# Mutating a nanobody against the phosphocarrier protein HPr

The target is HPr from Carboxydocella, a member of a family of small bacterial proteins that relay phosphoryl groups. The site lies mostly on its helices, with neighbouring loops and a strand, and mixes nonpolar side chains with polar and charged ones.

Target sequence: MVQQTAAVKNPTGLHARPAALLIQAASRFKADIRLAKGEKEVDARSLMGILTLTARPGDILTVKASGEDAAQAVATITTLVQSPLDEM

Starting nanobody: QVQLVESGGGLVQAGGSLRLSCTASGRTSGIVSMAWFRQAPGKERDRVSAIFIVIDYTWYHDSVKGRFTISRDNAKNTVYLQMNSLKPEDTAVYYCAAKAASPPSPGGVTEYWGQGTQVTVSS

Every structure and binding change here is computed from a model of the interface, and none is measured. Residues are numbered sequentially along each chain, without an antibody numbering scheme. Mutations are always in the nanobody, and each variant is built on and compared with the baseline, the best design so far.

Variant 1. Val32→Asn/Ile55→Tyr/Asp56→Gln alters the binding loops CDR1 and CDR2. Val32 rests on target Ala75, Ile55 nestles among target Ala25, Arg28, Phe29, Thr76 and Leu80, and Asp56 grazes Arg28. The variant is predicted to lose affinity, and no reliable pose emerges. Tyrosine may be too bulky at 55, though any of the mutations could contribute.

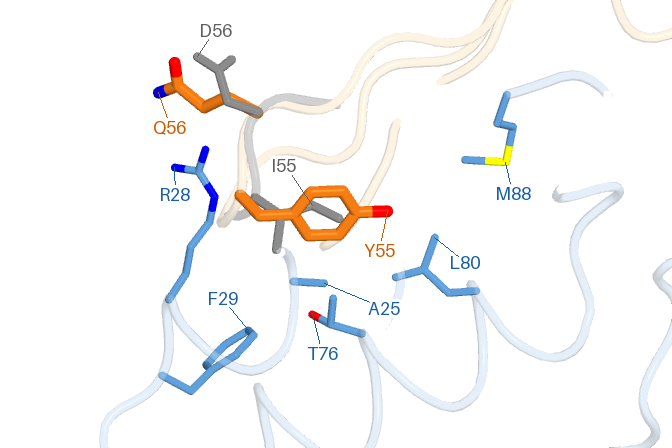
Ile55→Tyr/Asp56→Gln is shown near target Ala25, Arg28, Phe29 and Leu80, with old side chains gray, new ones orange and target residues blue. Dashes in these pictures mark polar contacts in a single prediction; some don't hold up in repeat predictions, and the text doesn't count them.

Variant 2. Phe52→Gln/Trp59→Lys replaces two CDR2 aromatics. Phe52 lies against target Thr79 and Leu80, while Trp59 covers target Pro84 and hydrogen-bonds to its backbone. The prediction is a probable impairment. The new placement is uncertain, but flexible polar chains are plausibly poor substitutes for rings on this largely nonpolar surface.

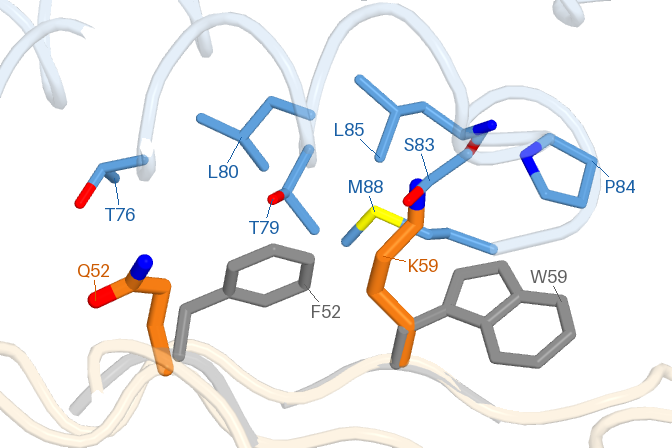
Phe52→Gln/Trp59→Lys is laid onto the earlier pose, beside target Thr79, Leu80 and Pro84.

Variant 3. Val54→Thr/Ile55→Pro changes CDR2 neighbours that both touch target Phe29 and make backbone hydrogen bonds to target Arg28. According to the structural model, the pair decreases binding, and no dependable pose is found. Proline restricts the backbone and lacks an amide hydrogen, so it may distort the loop.

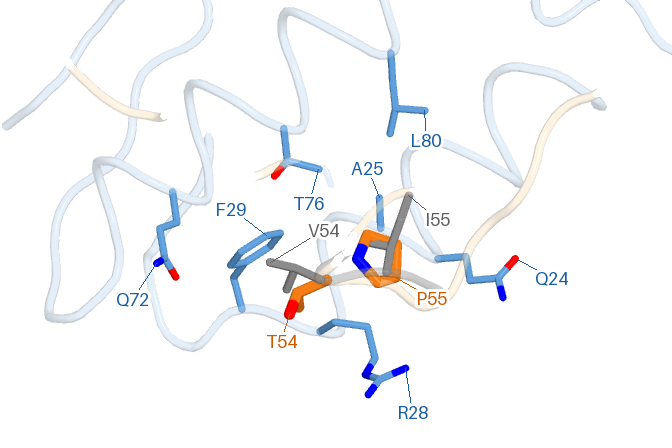
Val54→Thr/Ile55→Pro appears with target Ala25, Arg28, Phe29 and Thr76.

Variant 4. Val54→Asp/Tyr57→Arg adds charges to CDR2, where Val54 touches target Phe29 and Tyr57 leans on target Leu21 and Leu80. The computed binding call is essentially no change. Asp54 adds a hydrogen bond to target Thr76, and Arg57 bonds to target Gln24 and the Met88 backbone. These gains may be offset because Arg57 approaches the positive target Arg17 and binder Ile55 loses its bond to Arg28. The starting design remains the baseline.

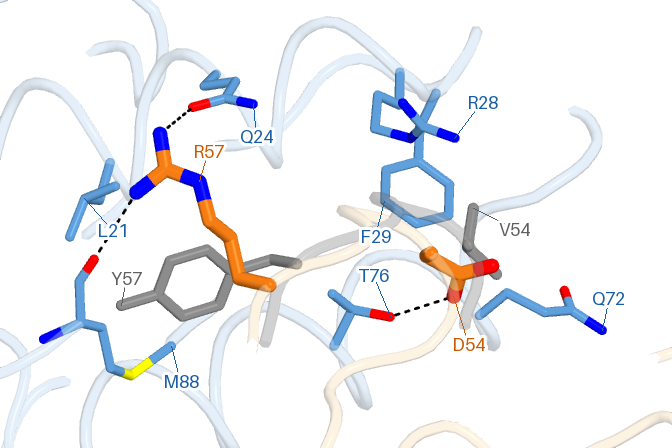
Val54→Asp/Tyr57→Arg is drawn with target Leu21, Gln24, Thr76 and Met88.

Variant 5. Val54→Ile/Tyr57→Arg enlarges the valine beside target Phe29 and again replaces the tyrosine on target Leu21 and Leu80. The predicted effect on binding is favorable, and this becomes the baseline. Ile54 fits against target Ala25, Arg28 and Thr76, Arg57 lies along Leu21, and binder Phe52 gains target Ser83 and Met88. Only position 54 differs from variant 4, suggesting that a nonpolar side chain suits this spot better than a carboxylate, which is costly to bury.

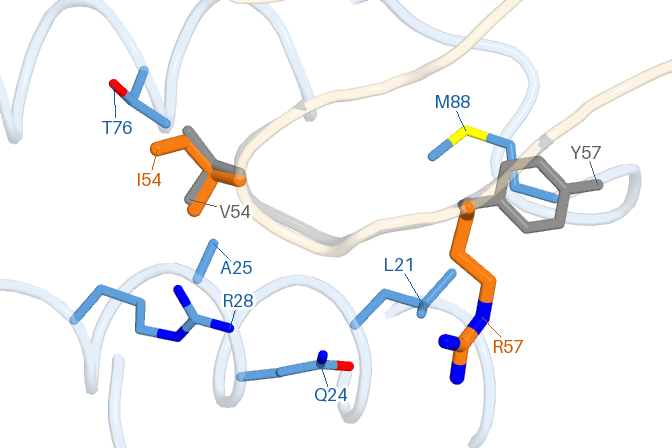
Val54→Ile/Tyr57→Arg is shown near target Leu21, Ala25, Arg28 and Thr76, with the old binder laid onto the new pose.

Variant 6. Ile54→Val/Trp59→Met trims the residue on target Ala25, Arg28 and Thr76 and removes a ring that now hydrogen-bonds to target Glu87. The variant is expected to keep about the same affinity, and the baseline stays. Val54 touches target Arg28, Phe29 and Thr76, while Met59 settles on target Pro84. Both replacements seem to preserve enough nonpolar contact.

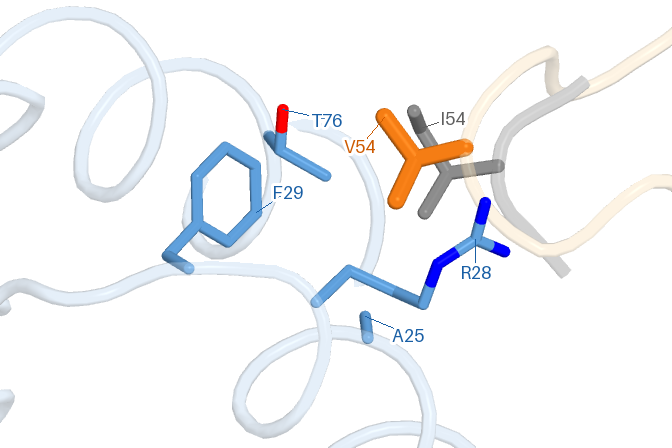
Ile54→Val sits among target Ala25, Arg28, Phe29 and Thr76.

Variant 7. Phe52→Tyr/Ile55→Arg/Arg57→Phe reworks CDR2. Phe52 contacts target Leu80, Ser83 and Met88, Ile55 contacts target Gln24, Ala25 and Leu80, and Arg57 rests on target Leu21. The model points to a probable large impairment, with no trustworthy pose. One suspect is the charge at 55, on a mostly nonpolar patch near target Arg28.

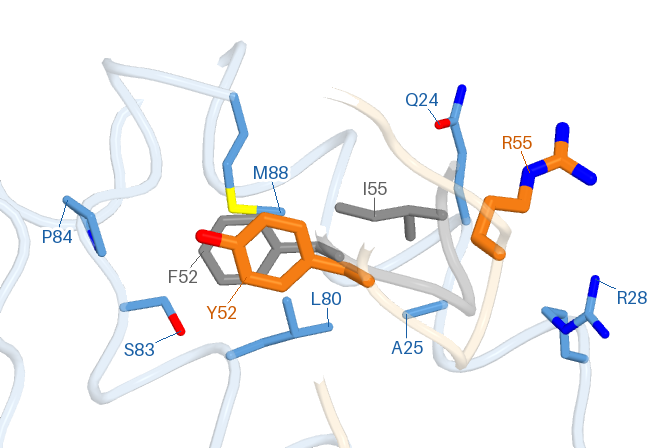
Phe52→Tyr/Ile55→Arg appears beside target Gln24, Arg28, Leu80 and Met88.

Variant 8. Phe52→His/Thr58→Ser changes the ring on target Leu80, Ser83 and Met88, plus a threonine that only brushes target Glu87 and Met88. According to the model, this sharply decreases binding. The new contacts are unresolved. Since Thr58 is peripheral, the more polar ring at 52 is the likelier cause, although threonine could also support the loop's shape.

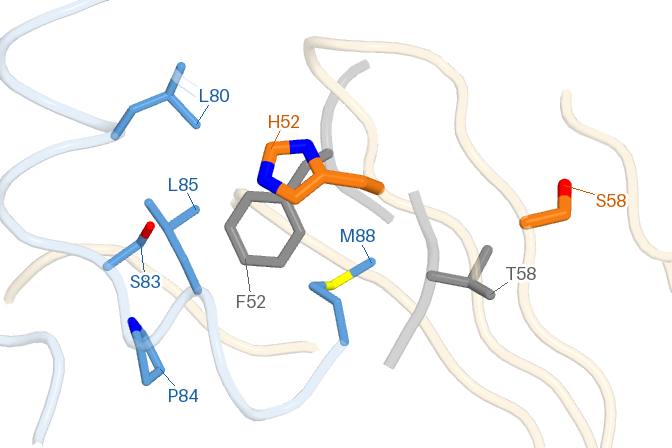
Phe52→His/Thr58→Ser is shown with target Leu80, Ser83, Pro84 and Met88.

Variant 9. Ile55→Asn/Ala101→Ser makes two positions polar. Ile55 sits on target Gln24, Ala25 and Leu80, and Ala101 in CDR3 just reaches target Ala75. The predicted binding call is a large loss, and the nanobody finds no convincing placement. An amide at 55 probably gives up water without finding enough polar partners in return.

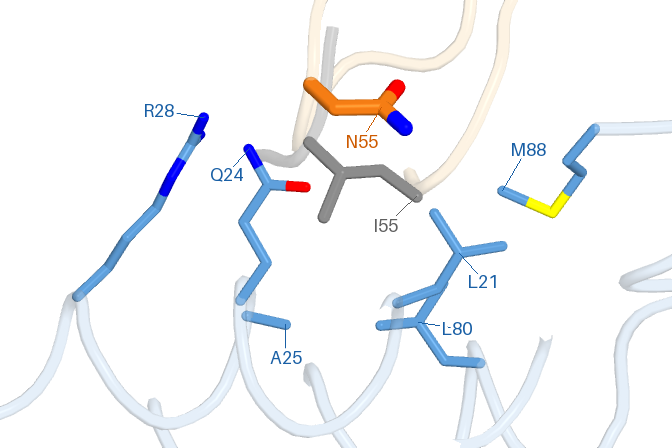
Ile55→Asn is drawn near target Leu21, Gln24, Ala25 and Leu80.

Variant 10. Ile55→Gln/Ala101→Val puts a longer amide at the position facing target Ala25 and Leu80, and a larger nonpolar group by target Ala75. The modelled effect on binding is strongly detrimental, again without a reliable pose. Similar results with such different residues at 101 suggest that losing Ile55 is the shared problem.

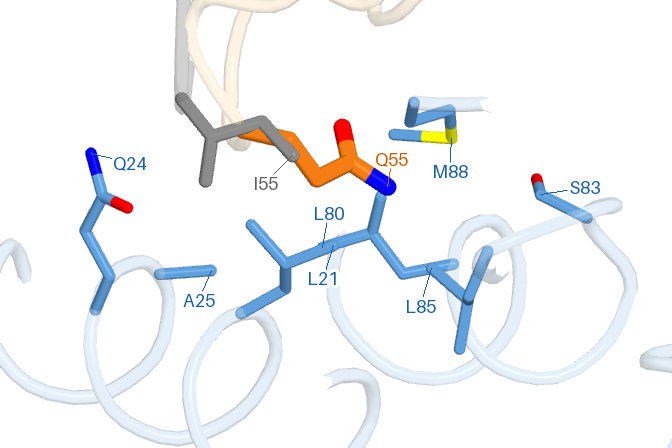
Ile55→Gln is laid onto the earlier pose, near target Gln24, Ala25 and Leu80.

Variant 11. Val32→Leu/Phe52→Ala enlarges the valine on target Thr76 and Thr79 and removes the ring on target Leu80, Ser83 and Met88. The variant is predicted to roughly match the baseline's affinity and is not carried forward. Leu32 only skims the target, Ala52 has no lasting contact, and the nanobody docks differently. The local contacts do not explain the tie, and the changed pose means it says little about Phe52 in the baseline arrangement.

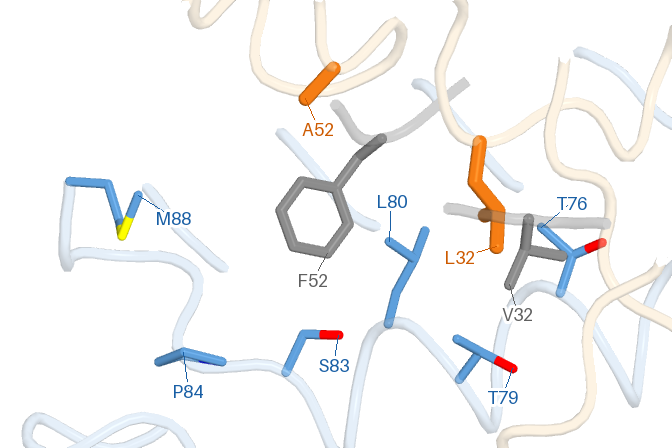
Val32→Leu/Phe52→Ala appears with target Thr76, Thr79, Leu80 and Met88.

Variant 12. Val32→Glu/Lys99→Gln replaces the same valine on target Thr76 and Thr79, along with a CDR3 lysine that grazes Thr79. The forecast is a probable impairment of binding. No clear pose results, but glutamate may be hard to accommodate where a small nonpolar group meets the helix.

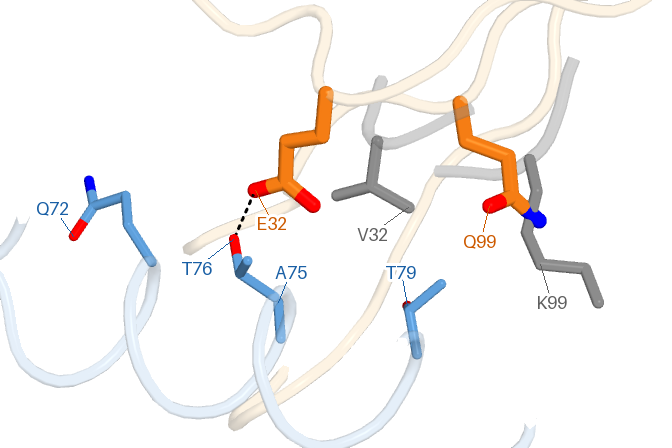
Val32→Glu/Lys99→Gln is shown beside target Gln72, Ala75, Thr76 and Thr79.

Variant 13. Phe52→Met/Ile55→Tyr/Ala101→Ser changes two residues that share target Leu80, plus the alanine near target Ala75. According to the structural model, the combination decreases binding, and its geometry is uncertain. Tyr55 also features in variant 1, which fits a size limit there, though neither variant isolates it.

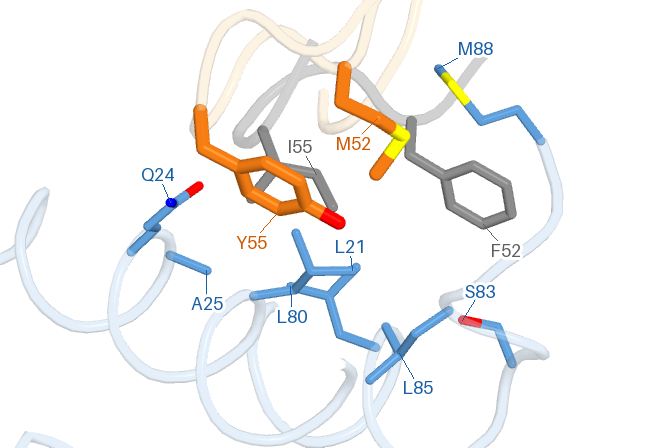
Phe52→Met/Ile55→Tyr is drawn with target Gln24, Ala25, Leu80 and Met88.

Variant 14. Ile54→Val/Arg57→Met/Ser102→Val spans CDR2 and CDR3. Ile54 touches target Ala25, Arg28 and Thr76, Arg57 lies on target Leu21 near Arg17, and Ser102 has no regular partner. The computed binding call is a large gain, making this the baseline. Val54 adds target Phe29, and Met57 covers target Leu21 and Met88. Binder Gly30 gains a backbone bond to target Gln72, and binder Pro106 reaches target Val2 and Gln4. Val102 makes no lasting contact itself but may reshape CDR3, although the mutations' separate shares are unknown.

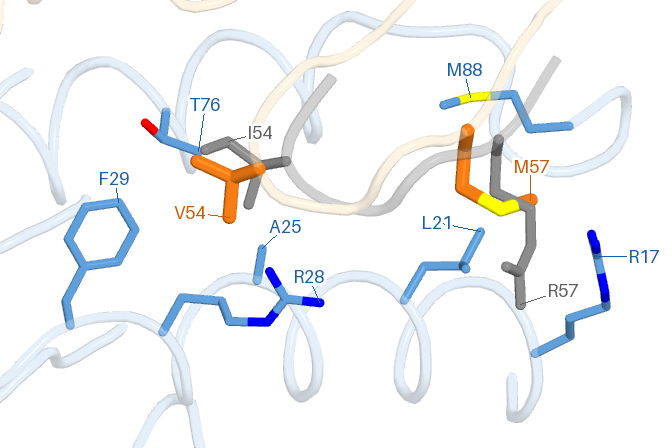
Ile54→Val/Arg57→Met appears near target Arg17, Leu21, Phe29 and Met88.

Variant 15. Trp59→Tyr/Gly107→Trp changes the ring on target Pro84 and Glu87, and a CDR3 glycine whose backbone hydrogen-bonds to that of target Ala75. The predicted effect on binding is severely detrimental. Tyr59 touches target Pro84, Glu87 and Met88 but lacks the hydrogen bond to Glu87, while Trp107 loses steady contact altogether. Since position 59 accepts methionine in variant 6, the likelier problem is bulk where glycine lets the backbones meet.

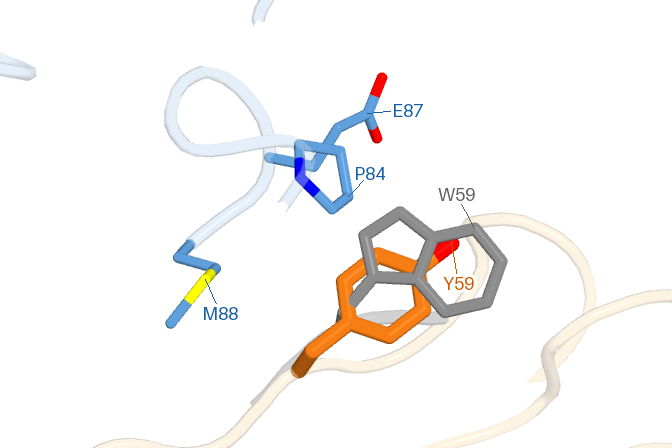
Trp59→Tyr is shown against target Pro84, Glu87 and Met88.

Variant 16. Gly30→Thr/Met57→Arg alters the CDR1 glycine bonded to target Gln72 and the methionine on target Leu21 and Met88. The variant is predicted to gain affinity and becomes the baseline. Thr30 keeps the backbone bond, and Arg57 keeps both nonpolar contacts while adding a hydrogen bond to the Met88 backbone. Binder Ile55 also bonds to target Gln24, and binder Ala101 meets Gln72. The added bonds, or a stiffer CDR1, may outweigh repulsion from target Arg17. This also makes charge removal a doubtful explanation for variant 14.

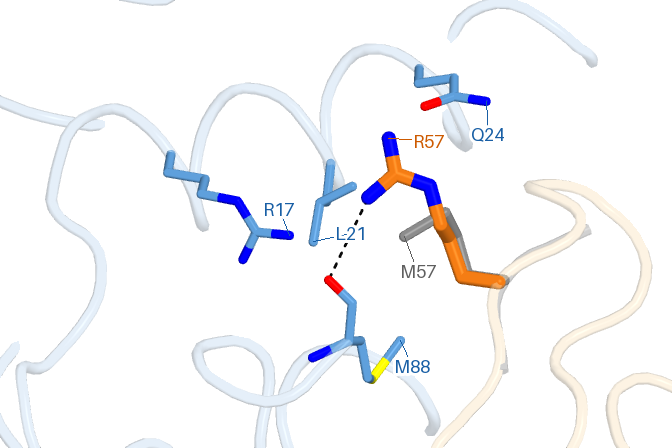
Met57→Arg is drawn with target Arg17, Leu21, Gln24 and Met88.

Variant 17. Ala101→Asp/Pro106→Glu puts two acids in CDR3. Ala101 touches target Gln72, while Pro106 rests on target Val2 and makes a backbone bond to target Gln4. The prediction is a probable large impairment. Asp101 shifts to target Ala71, and Glu106 has no stable partner. Binder Ser105 and Gly107 lose their hydrogen bonds to target Gln4 and Ala75, respectively, suggesting that this stretch loosens, perhaps for want of proline's rigidity.

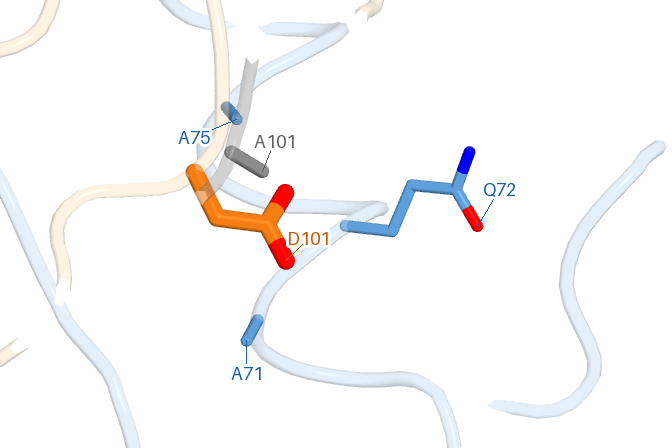
Ala101→Asp appears beside target Ala71, Gln72 and Ala75.

The best design overall is variant 16, which is predicted to bind far better than the start. Its net mutations are Gly30→Thr/Tyr57→Arg/Ser102→Val, since position 54 returns to valine.

Final nanobody: QVQLVESGGGLVQAGGSLRLSCTASGRTSTIVSMAWFRQAPGKERDRVSAIFIVIDRTWYHDSVKGRFTISRDNAKNTVYLQMNSLKPEDTAVYYCAAKAAVPPSPGGVTEYWGQGTQVTVSS

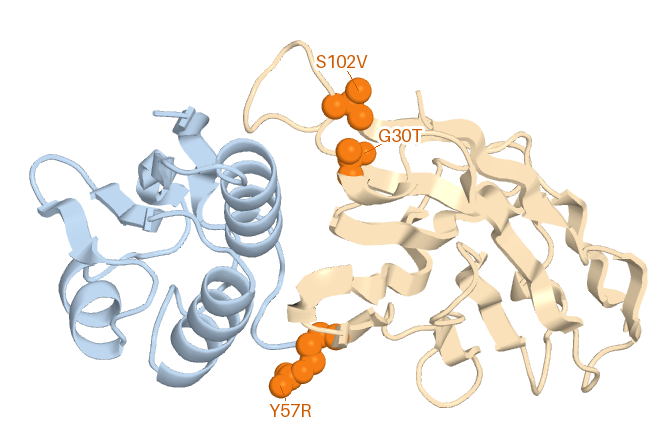
The whole final complex shows the target in pale blue and the binder in pale orange, with side chains that differ from the start as orange spheres.

The predictions favor a mostly nonpolar CDR2 across the target's helices. That means phenylalanine at 52 against target Leu80 and Met88, valine or isoleucine at 54 by target Arg28 and Thr76, and isoleucine at 55 over target Ala25 and Leu80. Position 57 suits a long chain along target Leu21, either methionine or an arginine that can also bond to the Met88 backbone. Position 59 takes a large nonpolar residue over target Pro84, with tryptophan adding a bond to target Glu87.

Around that core, they favor a compact Val32, a backbone bond from position 30 to target Gln72, and a CDR3 that lies close to the target. There, Ser105 and Pro106 meet the target strand, Gly107 and Val109 meet target Ala75, and Val102 may help indirectly. They argue against polar or bulky residues at 55, polar ones at 52, acids at 32, 101 and 106, and bulk at 107. Every variant combines mutations, so these preferences remain inferences.